Side-chain swaps in a minibinder for a STAS domain

The target is a bacterial STAS domain-containing protein. Its site spans an exposed strand near the N-terminus and a neighbouring helix.

Target sequence: MKTQFKKVGDTIVVSMDGKLDFETQLPLREDLNRLINKTKSDSTPKKIIFNLENLDFVGSSGISSFVQTLKEFSNNASTKPRYCNVKSEFRRVMKAFEETEIFEFYDNEDRARKSFDQ

Starting binder, 71 residues: MKIKEIEVSEINGDLVVEFITEDGETYFVFVPSPSFFDFPPEFFSEEEAYREARELAEKNGYTFIIRRENQ

Co-folded model of the target and the binder:
Amino acid sequence: MKTQFKKVGDTIVVSMDGKLDFETQLPLREDLNRLINKTKSDSTPKKIIFNLENLDFVGSSGISSFVQTLKEFSNNASTKPRYCNVKSEFRRVMKAFEETEIFEFYDNEDRARKSFDQ
Amino acid sequence: MKIKEIEVSEINGDLVVEFITEDGETYFVFVPSPSFFDFPPEFFSEEEAYREARELAEKNGYTFIIRRENQ
């Protein structure tokens, strides 16, 4: 699994590409913790969008760890992250492991970006 | 995509390499980063990040900046 970080204005888009399993999700956890540290000193809270268009699930053990990683990120983020381009089977799995409402799903990146404007 | 600047920053003990584009977008990668797209490149140590980011900027004529958090 590969992760790309792109900043435009006050928004950071986290794009994920490839196959998700237990081993490939571990670097993601480290990078998301670093992202929290990078953004916590900013005078303006950063808006976070996860773009999962190219993400494939490969096994159940990676899924639970992946959801836990995203839950931990959401608990530490200053703004609630948005998720876009999530395949329907992945939405179902992510919701099945969701203990509280942490996932906001949008059809595409533009819709997710606009959600911050309310 | 056209890059104008590469910046290596140390923030709260983390090293980040940023690639700033001419149209105002910033792609960044944490060091070490075992995962990447085709862009930005991966860096497997802090020494490698400083050396290779500087060499890349010099080779292509990009502005190269080192920024450290001292406060």

The binder's third strand pairs with the target's strand, while binder F28 and F30 rest between that strand and the helix. All structures and binding changes here are computed, not measured. Every swap is in the binder, and each variant is built on and compared with the working design, the best so far.

1. Is E18→N bad news for predicted binding? No, it is good news. On the binder's second strand, E18 forms a salt bridge with target K38, whereas asparagine has no steady partner. Binder I11 also leaves K38, but binder N12 and D14 gain hydrogen bonds to target N37, and binder E69 to target S41. These may outweigh the lost bridge. This variant becomes the working design.

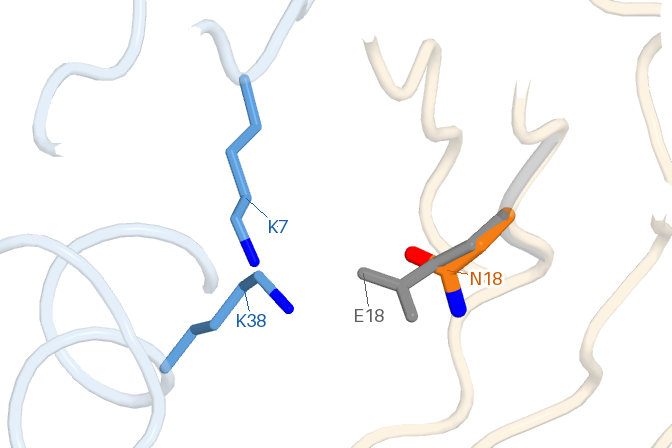
E18→N near target K7 and K38, with the old side chain gray, the new one orange and target residues blue. Here and below, any dashes link polar atoms that lie close in one sampled model; some don't hold up in repeat predictions, and the text doesn't count them.

2. Might the E25→D variant be expected to bind more poorly? No, binding should be similar. On the third strand, the shorter acid keeps E25's contact with target V8 and adds a salt bridge to target K6, which also gains a hydrogen bond from binder Y27. The additions bring no clear benefit, so E25 stays.

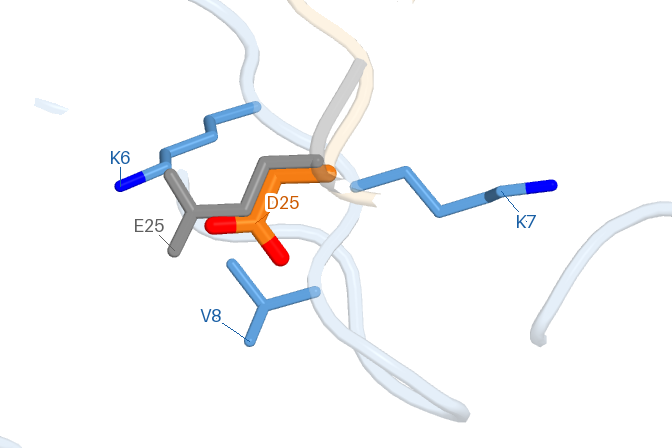
E25→D beside target K6, K7 and V8.

3. Agree or disagree: E25→R makes a better predicted binder? Disagree; it is far worse. Where glutamate touches target V8, arginine leaves the complex without a reliable placement. Repulsion from the nearby target lysines K6 and K7 is a plausible cause.

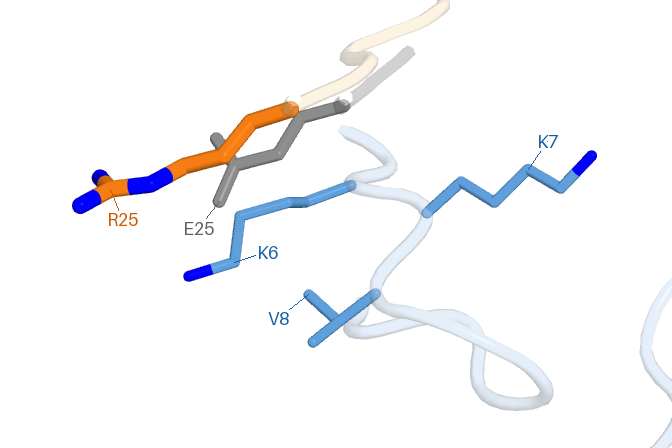
E25→R beside target K6, K7 and V8.

4. Does T26→R/E69→D damage predicted binding? It does, severely. Arginine keeps the third strand's backbone bond to target K7, but packs positive charge against that lysine. On the fourth strand, the shorter aspartate loses E69's hydrogen bonds to target S41 and S43. Bonds to target N37 go too. Either swap could be responsible.

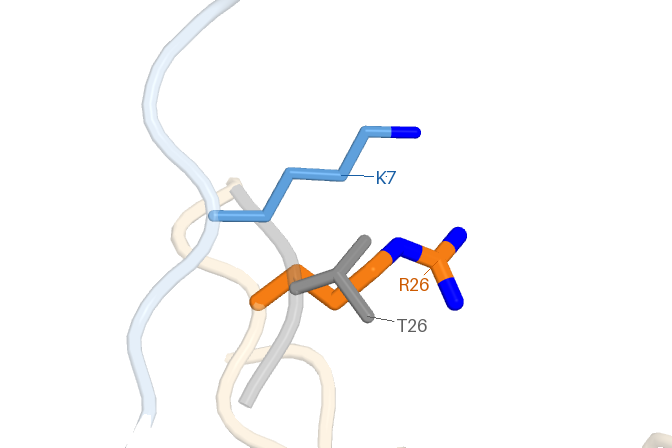
T26→R beside target K7.

5. Is F30→M bad news for modelled binding? Yes, it is. F30, on the third strand, lies against target F5, R34, L35 and K38. Methionine keeps these neighbours and adds target D31, but binder F28 loses target K38 and bonds to target N37 disappear. A flexible chain probably fills this hollow less well than a flat ring.

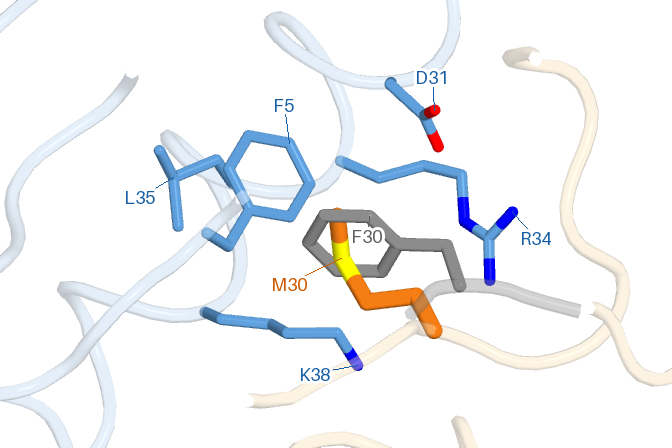
F30→M among target F5, D31, R34, L35 and K38.

6. Should we expect poorer binding from F30→Y/F37→E? Yes, much poorer. No dependable arrangement replaces the old one, with F30 in its hollow and the binder's loop residue F37 on target T3. Tyrosine may push a hydroxyl into greasy surroundings, while glutamate replaces a ring with a charge; their effects cannot be separated.

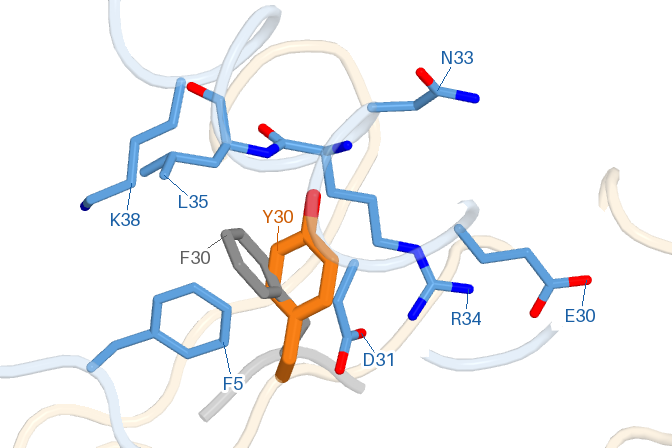
F30→Y laid onto the earlier design's pose, near target F5, D31, R34, L35 and K38.

7. Would you agree that I11→L/F30→D improves predicted binding? You should not; it falls sharply, and the binder's position becomes uncertain. I11, on the first strand, only grazes the target around K38. Burying aspartate where F30 meets target F5 and L35 seems the likelier problem, though this pair cannot prove it.

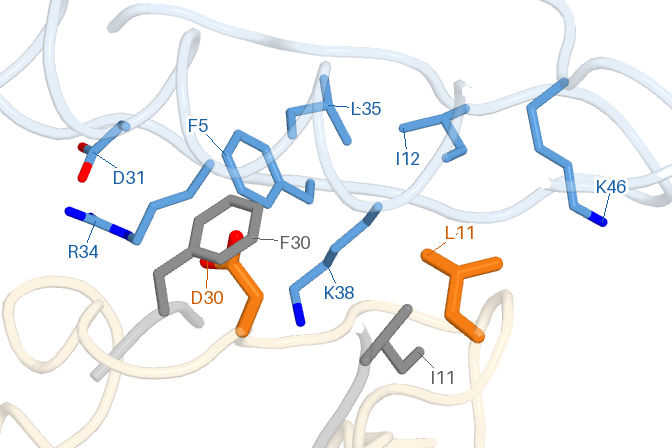
I11→L/F30→D, with target residues including F5, I12, L35 and K38.

8. Does modelled binding suffer with D14→E/F39→Y? It does. On the second strand, glutamate trades D14's hydrogen bond to target N37 for a salt bridge with target R34. In the loop, tyrosine loses F39's backbone bond to target Q4. The binder also shifts, losing its packing on target V8, so the new bridge may come at the expense of the overall fit.

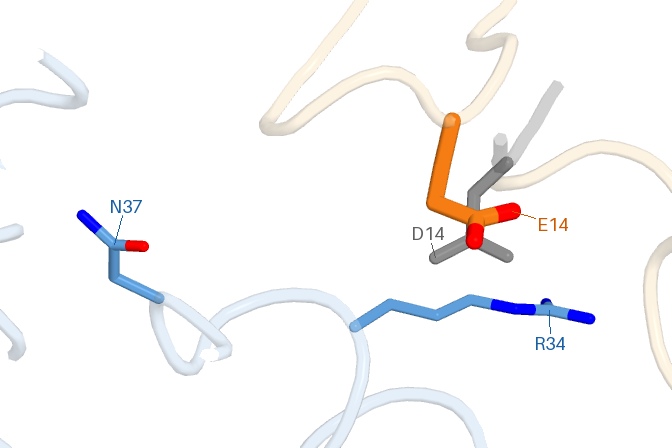
D14→E beside target R34 and N37.

9. Is T26→D/Y27→N unwelcome news for predicted binding? Yes, very. T26 pairs its backbone with target K7, and Y27 lies across target Q4 and K6; the variant has no trustworthy docking. Aspartate and asparagine both favor strands less than the residues they replace, so together they may unsettle the pairing edge.

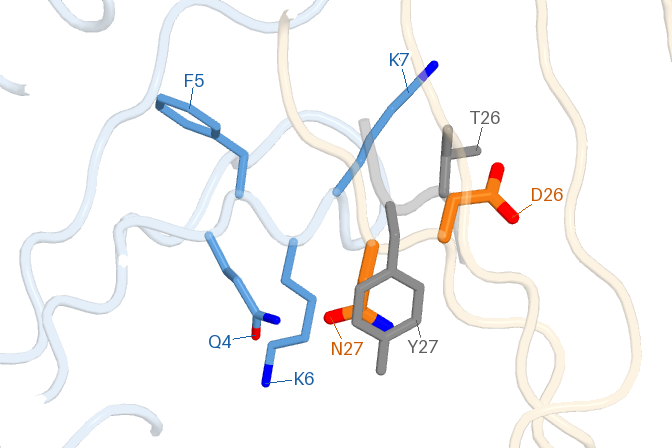
T26→D/Y27→N along target Q4, F5, K6 and K7.

10. Might V31→W be expected to weaken binding? Yes, greatly. The binder's V31 begins the loop after the third strand and merely brushes target R34, yet with tryptophan no convincing complex emerges. Target contacts do not explain this; the large ring may disturb the binder's own packing.

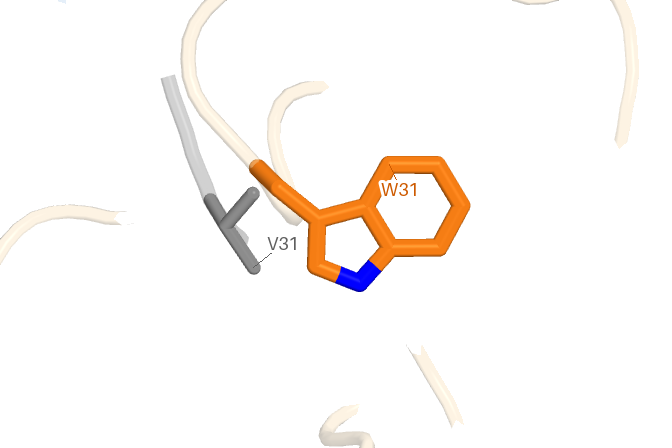
V31→W, with no target residue close enough to be drawn.

11. True or false: F28→V/P32→Y is predicted to bind better? False; it fares far worse, with no well-defined pose. F28 pairs its backbone with target F5 and packs against target F5, I12, L35 and K38, while the loop's P32 makes a backbone bond to target R34. Valine could leave a cavity and tyrosine could loosen the loop, but neither is tested alone here.

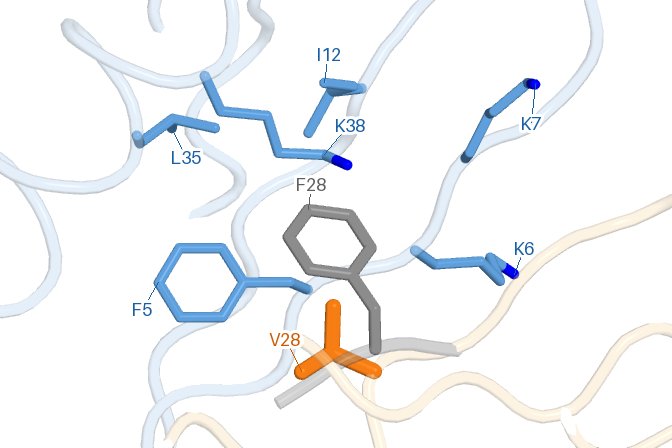
F28→V laid onto the earlier design's pose, near target F5, I12, L35 and K38.

12. Does N18→Y harm predicted binding? It does, badly. Asparagine has no lasting target contact, but tyrosine leaves the binder's placement unresolved. Since both glutamate and asparagine fit here, a bulky ring may crowd the space near target K38.

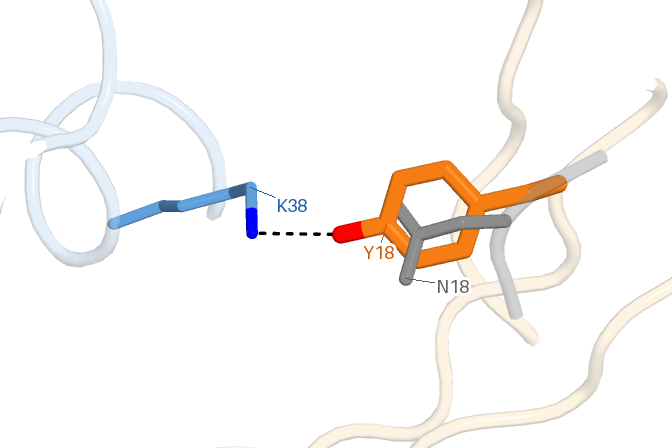
N18→Y near target K38.

13. Is E25→S a setback for computed binding? Yes, it is. Serine touches target K6 instead of V8, and although binder Y27 gains a hydrogen bond to K6, binder E69 loses its bond to target S41. With aspartate level, serine worse and arginine far worse, this position appears to prefer negative charge.

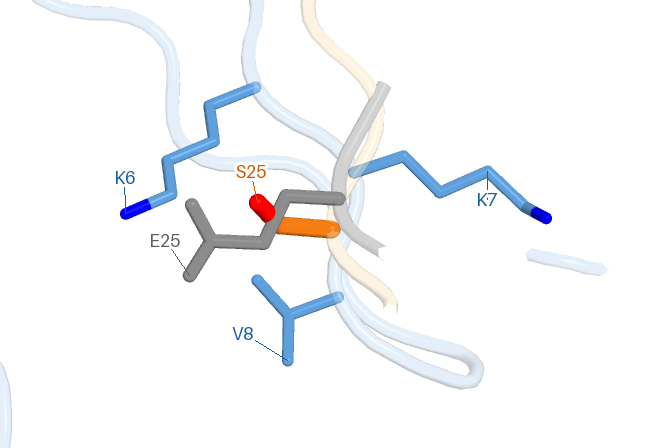
E25→S beside target K6, K7 and V8.

14. Is D14→Q/F37→S likely to bind more poorly? No, it is predicted to bind better. Glutamine still packs on target R34 but gives up the bond to target N37, and serine only skims target T3, where F37 packed. The binder's loop gains contacts: F36 pairs its backbone with T3, S35 bonds to target D31, and P34 meets target E30. A smaller residue may let the loop settle, though the credit belongs to the pair. Both swaps enter the working design.

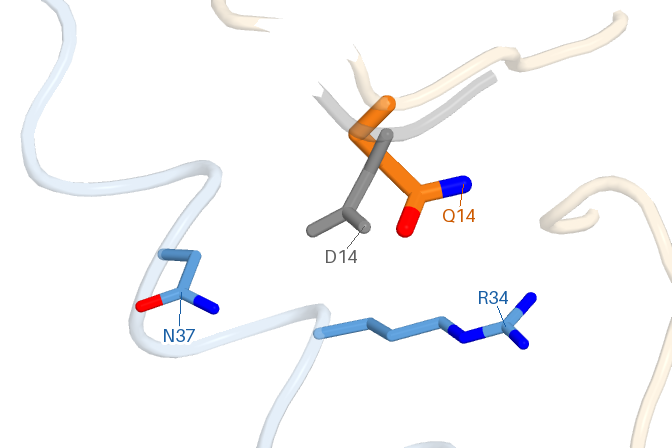
D14→Q beside target R34 and N37.

15. Agree or disagree: F39→S strengthens modelled binding? Disagree; it weakens it greatly. F39's backbone bond to target Q4 gives way to a glancing contact with target K2. Binder S35 also lets go of target D31, and binder P34 of target E30. Serine has the same backbone atoms, so the ring probably helps hold the loop in position.

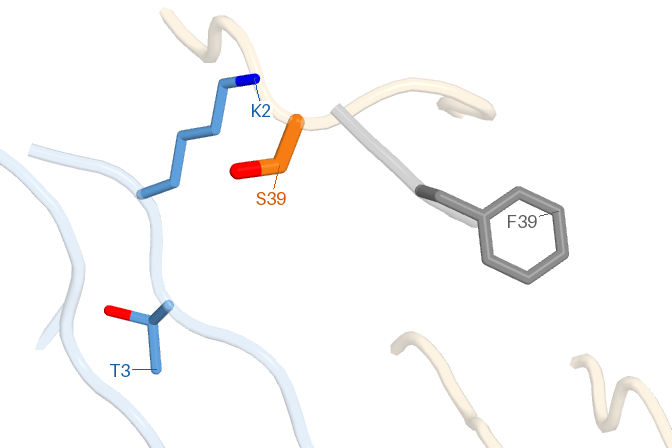
F39→S near target K2 and T3, with the old binder laid onto the new pose.

16. Does Y27→Q impair predicted binding? It does, heavily. Tyrosine covers target Q4 and K6, whereas glutamine yields no credible binding position. The broad ring likely gives those long side chains a platform that a slender amide cannot.

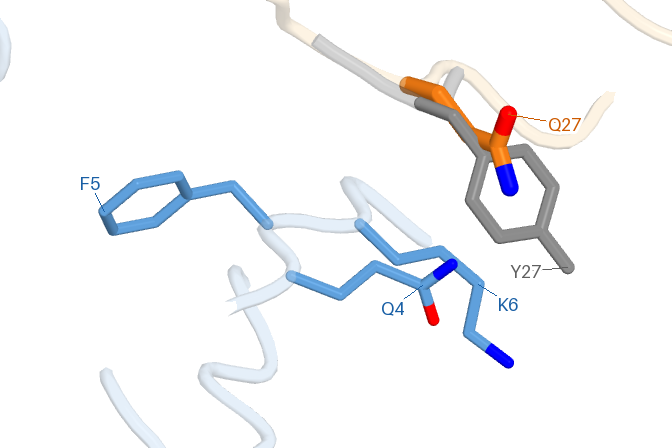
Y27→Q laid onto the earlier design's pose, beside target Q4, F5 and K6.

17. Is P32→A bad news for computed binding? Yes, very bad. Alanine keeps the backbone bond to target R34, but binder P34 and S35 lose target D31, which bonds to binder S33 instead. Proline's rigidity probably shapes the loop for the contacts that follow it.

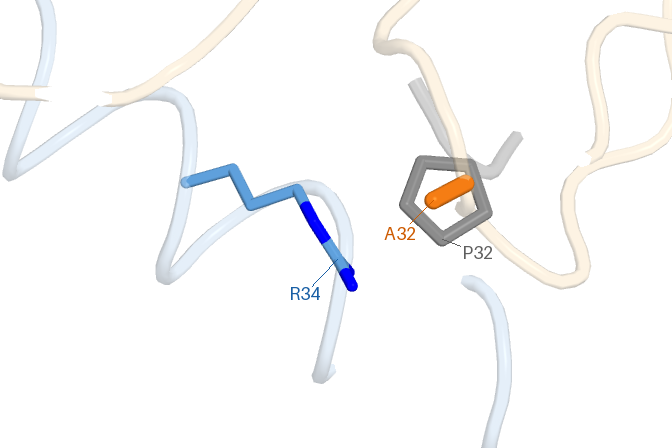
P32→A beside target R34.

The best design overall is variant 14, carrying D14→Q/E18→N/F37→S. It is predicted to bind far better than the starting binder, with a confidently modelled interface.

Final sequence: MKIKEIEVSEINGQLVVNFITEDGETYFVFVPSPSFSDFPPEFFSEEEAYREARELAEKNGYTFIIRRENQ

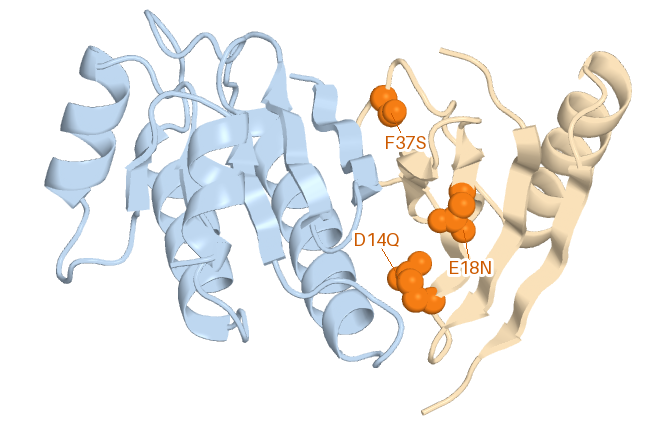
The whole final complex, with the target pale blue, the binder pale orange and side chains that differ from the start as orange spheres.

For this target, the predictions favor a binder strand whose positions 26 and 28 pair with the backbone of target K7 and F5. Phenylalanines at binder 28 and 30 cover the patch around target F5, I12 and L35, tyrosine at 27 lies over target Q4 and K6, and an acid at 25 suits the nearby lysines.

They also favor a well-shaped binder loop, with P32 at target R34, P34 and S35 at target D31, F36 paired with target T3, D38 bridging to target K2, and F39 at target Q4. Asparagine suits binder 18, while glutamine at 14 and serine at 37 are supported only as a pair.

The predictions argue against positive charge near target K6 and K7, bulky rings at binder 18 or 31, and replacing the proline at 32 or the rings at 27, 30 and 39. An added salt bridge is no guarantee of better predicted binding.